Side-chain swaps in an antibody against a PPC domain-containing protein

The target is a PPC domain-containing protein, or possibly one domain of it: MDYKRMKDILVIRVDRGEELIRNIEEVCKKENVQSGIIFGLGAVSKCIMGVFHVEEQKYYKNEMEGVFEITNLTGNVSRKDGEVYLHLHITLGDEKGNAFGGHCNEAWISATSEIFIITSEEVLDREFNSKVGLNTLKFS

The starting antibody Fv, numbered sequentially along each chain, is: VH: QVQLVQSGAEVKKPGASVKVSCKAFGYDFRLEDIHWVRQAPGQGLEWVGWIDTDFRITRYAQKFQGRVTMTRDTSISTAYMELSRLRSDDTAVYYCARDSTLPSDPEKNYWGQGTMVTVSS VL: DIQMTQSPSSVSASVGDRVTIACQASQSVSNFLNWYQQRPGKAPQLLIYKASNLVSGVPSRFSGSGSGTDFTLTINSLQPEDFATYYCQQRYGGVYTFGGGTKLEIK

All structures and binding changes here are computed predictions, not laboratory observations.

The first mutant carries light-chain Phe32His, replacing a ring that rests against target Glu55 and Glu56. Relative to the starting baseline, the swap makes the predicted interaction neither stronger nor weaker, and it is not kept. Histidine preserves the packing and hydrogen-bonds to Glu55, but heavy-chain contacts with target Glu83 and Phe128 lapse, perhaps offsetting the gain.

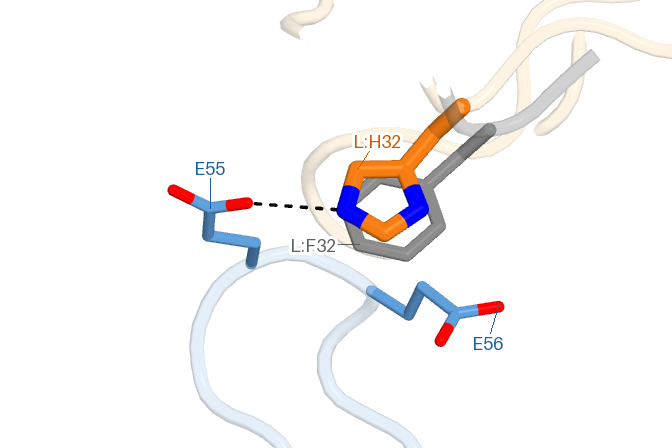
Light-chain Phe32His beside target Glu55 and Glu56, with the old side chain gray, the new one orange and target residues blue. These views use one predicted model apiece and draw its polar contacts as dashes; the discussion ignores those that don't recur across predictions.

Light-chain Gly94Ala adds a methyl group to a residue whose backbone hydrogen-bonds to that of target Glu56. Its predicted effect is to reduce binding greatly, so glycine stays. The mutant cannot be placed reliably on the target. The loop may need glycine's small size or unusual backbone angles.

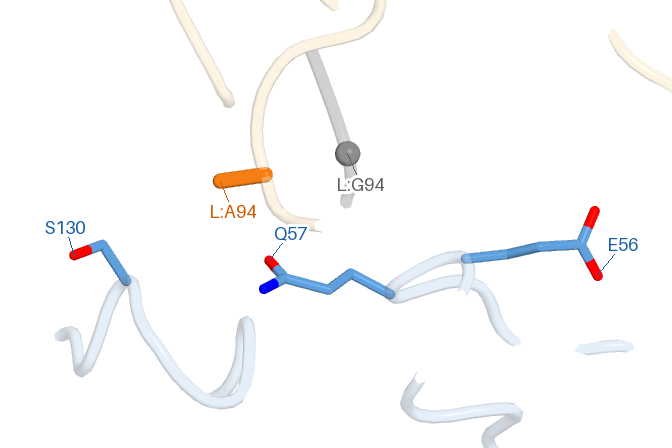
Light-chain Gly94Ala with target Glu56, Gln57 and Ser130.

Heavy-chain Ile57Thr and Asp99Gln come together. The isoleucine lies against target Phe128 and Leu134, and the aspartate forms a salt bridge with target Lys58. The prediction is a worse binder, and the baseline stands. Threonine makes no lasting contact and glutamine only grazes Lys58. Either loss could be responsible, and a new salt bridge from heavy-chain Asp52 to target Lys61 apparently cannot compensate.

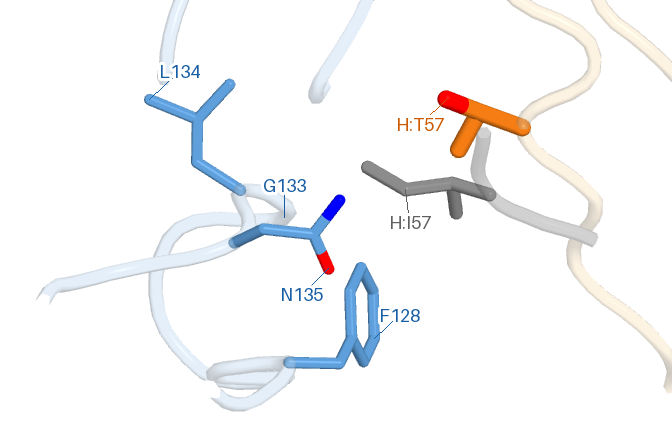
Heavy-chain Ile57Thr with target Phe128 and Leu134.

Light-chain Phe32Pro and Arg91Glu replace the ring against target Glu55 and Glu56 and an arginine that brushes Glu56. Predicted affinity falls sharply, and both are dropped. No dependable bound structure emerges. Proline may distort the loop, or glutamate may repel the acidic target patch.

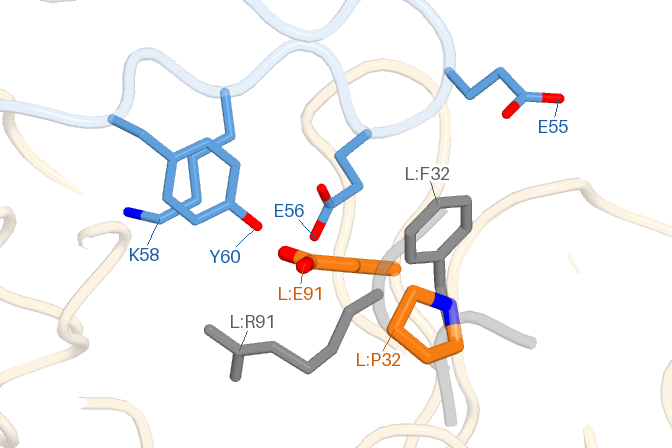
Light-chain Arg91Glu and Phe32Pro, laid onto the baseline pose, with target Glu55, Glu56, Lys58 and Tyr60.

Heavy-chain Leu102Phe enlarges a residue that scarcely reaches target Tyr60. The swap makes the modelled interaction stronger, and this mutant becomes the baseline. Phenylalanine settles against target Ile48, Lys61 and Asn62. Its broad ring probably covers these strands well enough to outweigh a lost backbone hydrogen bond from heavy-chain Arg30 to target Lys61.

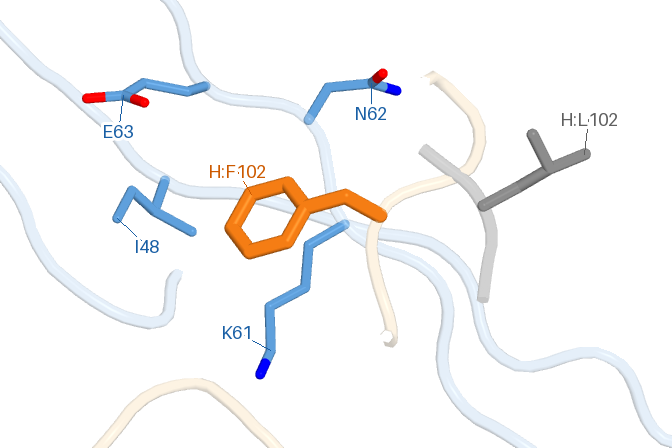
Heavy-chain Leu102Phe, with the old binder laid onto the new pose, beside target Ile48, Lys61, Asn62 and Glu63.

Heavy-chain Thr53Trp and Pro103Val replace a threonine hydrogen-bonded to target Lys61 and a proline against target Tyr60. Their computed effect is to improve binding, and both join the baseline. Tryptophan finds no stable partner, while valine touches target Tyr60 and Asn62 and forms a backbone-to-backbone hydrogen bond with Lys61. Unlike proline, valine has an amide hydrogen and favors extended strands, which may explain the gain, though neither swap is tested alone.

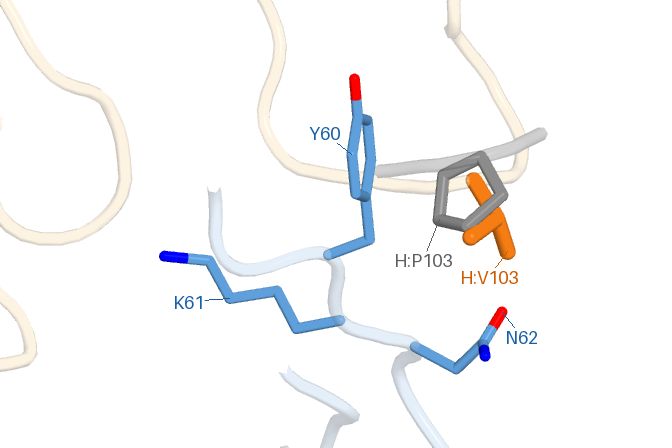
Heavy-chain Pro103Val with target Tyr60, Lys61 and Asn62.

Heavy-chain Thr101Asp changes a residue that now hydrogen-bonds to target Lys61 through both backbone and side chain. A worse binder is predicted, so threonine remains. Aspartate keeps the backbone bond and gains salt bridges with target Lys58 and Lys61, so the contacts alone do not explain the result. Stripping water from the carboxylate may cost more than the ion pairs return.

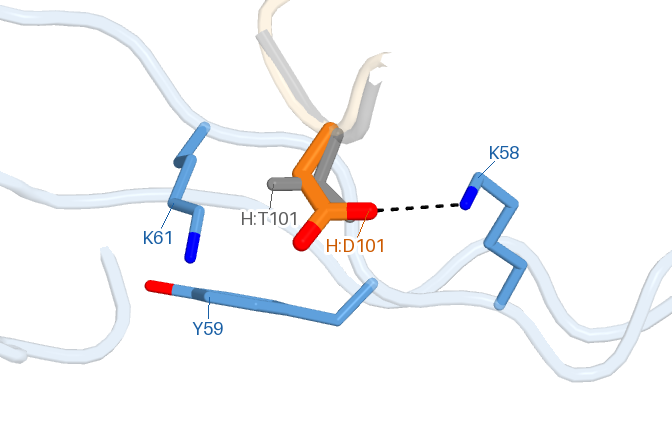
Heavy-chain Thr101Asp with target Lys58, Tyr59 and Lys61.

The next mutant combines heavy-chain Asp28Arg and Phe55Glu. The aspartate has no regular partner, whereas the phenylalanine nestles among target Tyr59, His103 and Leu134, its backbone bonded to Tyr85 and Asn135. Expected affinity decreases, and neither swap is kept. Arginine pairs with target Glu63, and glutamate hydrogen-bonds to Tyr59, Tyr85 and Asn135 but loses His103. These polar bonds may be poor compensation for an aromatic ring.

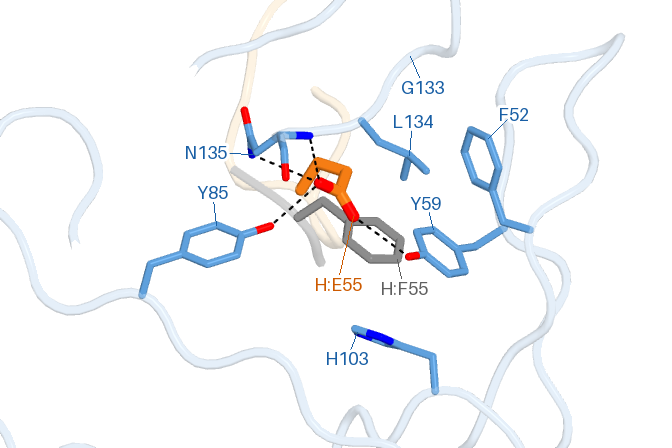
Heavy-chain Phe55Glu with target Tyr59, Tyr85, His103, Leu134 and Asn135.

Heavy-chain Asp54Trp removes a side chain that touches target Tyr59, forms a salt bridge with Lys61 and hydrogen-bonds to Asn105. The swap makes the predicted interaction far weaker, and the baseline holds. Tryptophan leans on target Ile48, Lys61 and Asn105 without those polar bonds, and heavy-chain Thr101 also loses its bonds to Lys61. A compact acid probably helps hold that lysine in place.

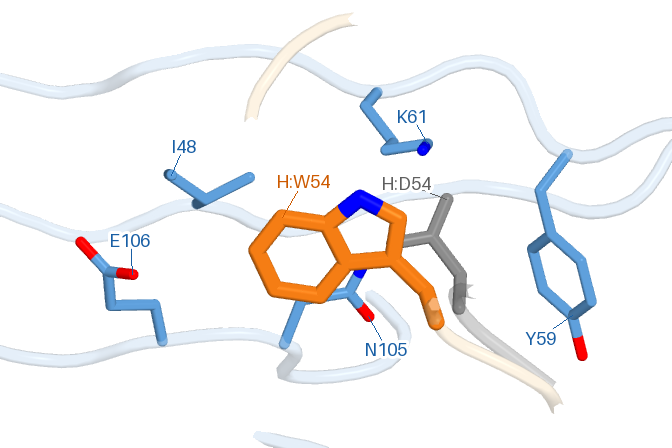
Heavy-chain Asp54Trp with target Ile48, Tyr59, Lys61 and Asn105.

Heavy-chain Phe55Trp and Thr101Glu alter the ring among target Tyr59, His103 and Leu134 and the threonine bonded to target Lys61. Their modelled effect is to reduce binding, and both are discarded. Tryptophan retains the old contacts and reaches target His87, while glutamate forms a salt bridge with Lys61. The contacts give no clear cause, though crowding or a partly buried charge could contribute.

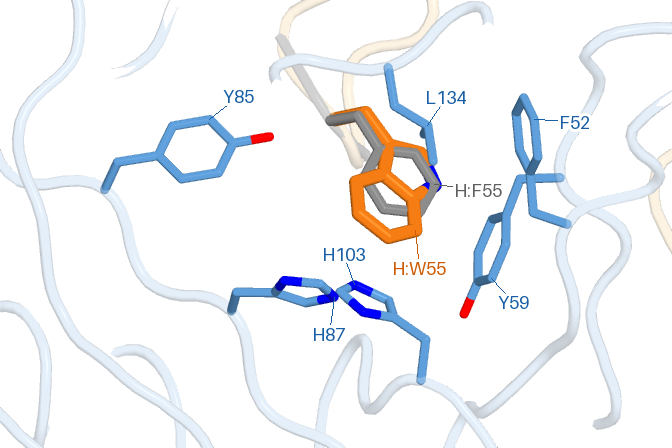
Heavy-chain Phe55Trp with target Tyr59, His87, His103 and Leu134.

Heavy-chain Asn109Asp accompanies light-chain Tyr96Asn. The asparagine has no persistent target contact, and the tyrosine hydrogen-bonds to the backbone of target Glu56. The prediction is a better binder, which becomes the baseline. Neither new residue steadily engages the target, but heavy-chain Asp99 regains its salt bridge with target Lys58. The benefit may be indirect and cannot be assigned to either swap.

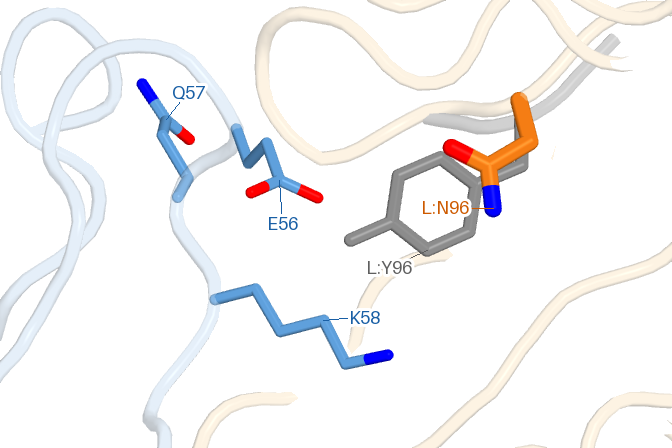
Light-chain Tyr96Asn with target Glu56, Gln57 and Lys58.

Heavy-chain Pro106Leu and light-chain Ser30Lys replace a proline with no settled target contact and a serine that skims target Glu55. Computed affinity decreases, leaving the baseline unchanged. Leucine meets target Tyr60 and lysine forms a salt bridge with Glu55, gains that leave the decline unexplained. Losing proline's rigidity is one possible cost.

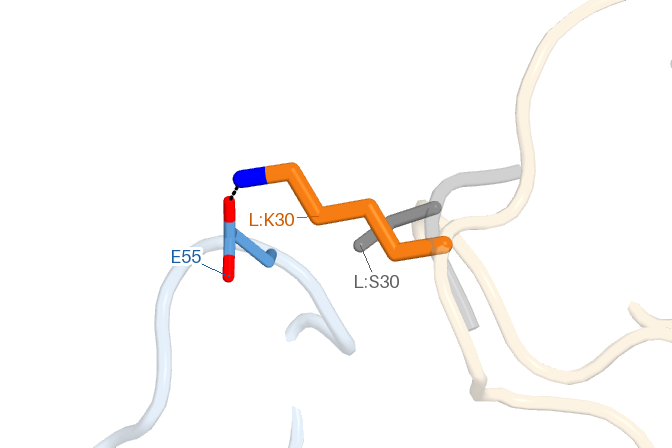
Light-chain Ser30Lys with target Glu55.

Light-chain Tyr92Arg replaces a ring lying against target Glu55. The swap leaves the predicted interaction about as strong as before, and tyrosine stays. Arginine only brushes target Glu55 and Glu56, so loose charge attraction may balance the lost packing.

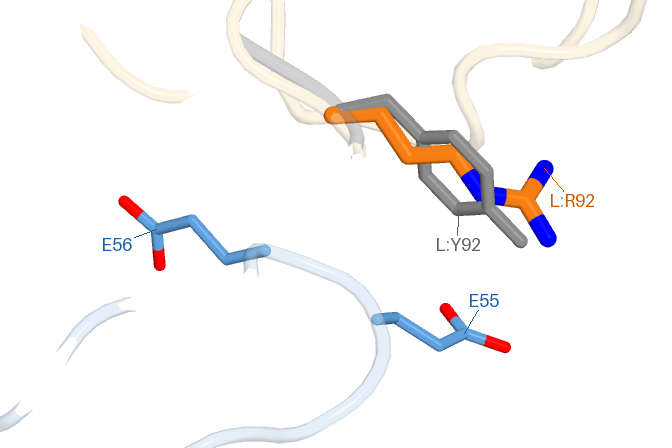
Light-chain Tyr92Arg with target Glu55 and Glu56.

Heavy-chain Asp52Lys and Phe55Glu change an aspartate that grazes target Tyr59 and the ring seated against Tyr59, His103 and Leu134. Their predicted effect is to reduce binding, and neither is retained. Lysine bonds to the backbone of target Gln57, and glutamate to target Tyr85 and Asn135. The ring's packing disappears, as does the salt bridge from heavy-chain Asp54 to target Lys61, and either loss could matter.

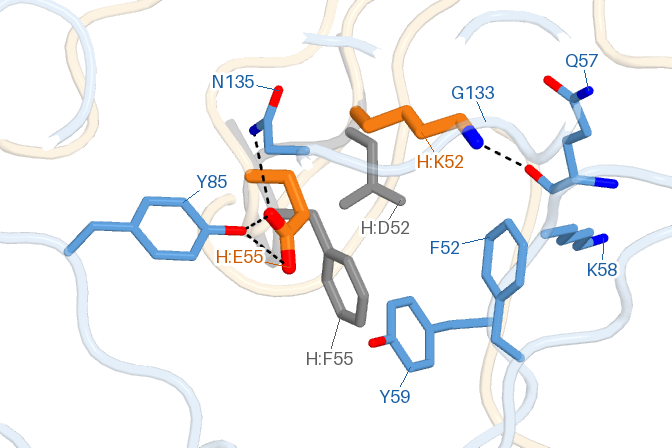
Heavy-chain Phe55Glu and Asp52Lys with target Gln57, Tyr59, Tyr85 and Asn135.

Heavy-chain Arg30Asn and Thr101Leu replace an arginine paired with target Glu106 and the threonine bonded to target Lys61. The mutant is expected to be a worse binder and is set aside. Asparagine makes a backbone hydrogen bond to Lys61 but gives up the salt bridge, and leucine merely skims target Lys58 and Tyr60. The lost polar bonds are the likely cause.

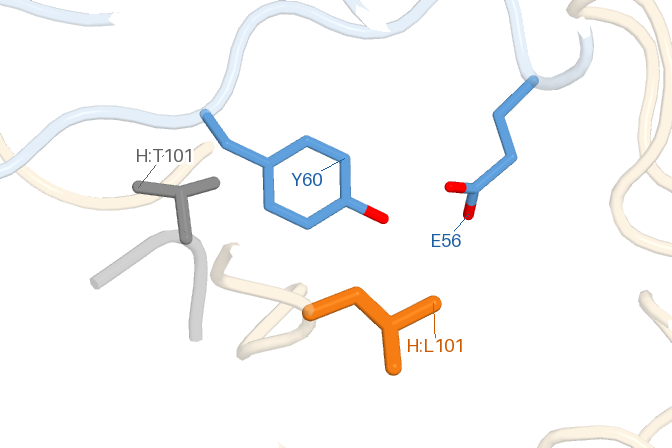
Heavy-chain Thr101Leu, with the old binder laid onto the new pose, beside target Glu56 and Tyr60.

The best design carries heavy-chain Thr53Trp, Leu102Phe, Pro103Val and Asn109Asp with light-chain Tyr96Asn. It has a confidently modelled interface and is predicted to bind far better than the start. Its sequence is: VH: QVQLVQSGAEVKKPGASVKVSCKAFGYDFRLEDIHWVRQAPGQGLEWVGWIDWDFRITRYAQKFQGRVTMTRDTSISTAYMELSRLRSDDTAVYYCARDSTFVSDPEKDYWGQGTMVTVSS VL: DIQMTQSPSSVSASVGDRVTIACQASQSVSNFLNWYQQRPGKAPQLLIYKASNLVSGVPSRFSGSGSGTDFTLTINSLQPEDFATYYCQQRYGGVNTFGGGTKLEIK

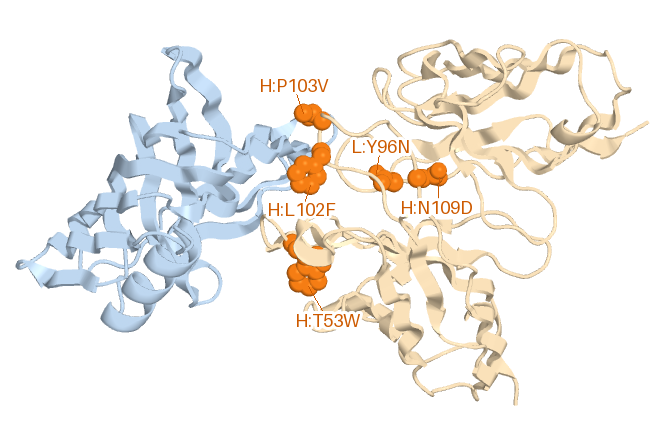
The final complex, with the target pale blue, the antibody pale orange and side chains that differ from the start as orange spheres.

The predictions favor a heavy chain fitted closely around target Lys61, with a small acid at position 54, a neutral threonine at 101 and an aromatic ring at 102, each supported by a single swap. Paired swaps suggest, less firmly, that the heavy chain also benefits from a strand-forming residue at 103, phenylalanine at 55 and isoleucine at 57 against target Leu134, and Arg30 and Asp99 opposite target Glu106 and Lys58.

In the light chain, the predictions favor Gly94 against the backbone of the target's acidic loop, while tolerating histidine at 32 or arginine at 92. They disfavor light-chain Pro32 combined with Glu91, a bulky ring at heavy-chain 54, and acids at heavy-chain 101 and probably 55. An added salt bridge is no guarantee of better predicted binding, especially when it displaces good packing or an existing hydrogen bond.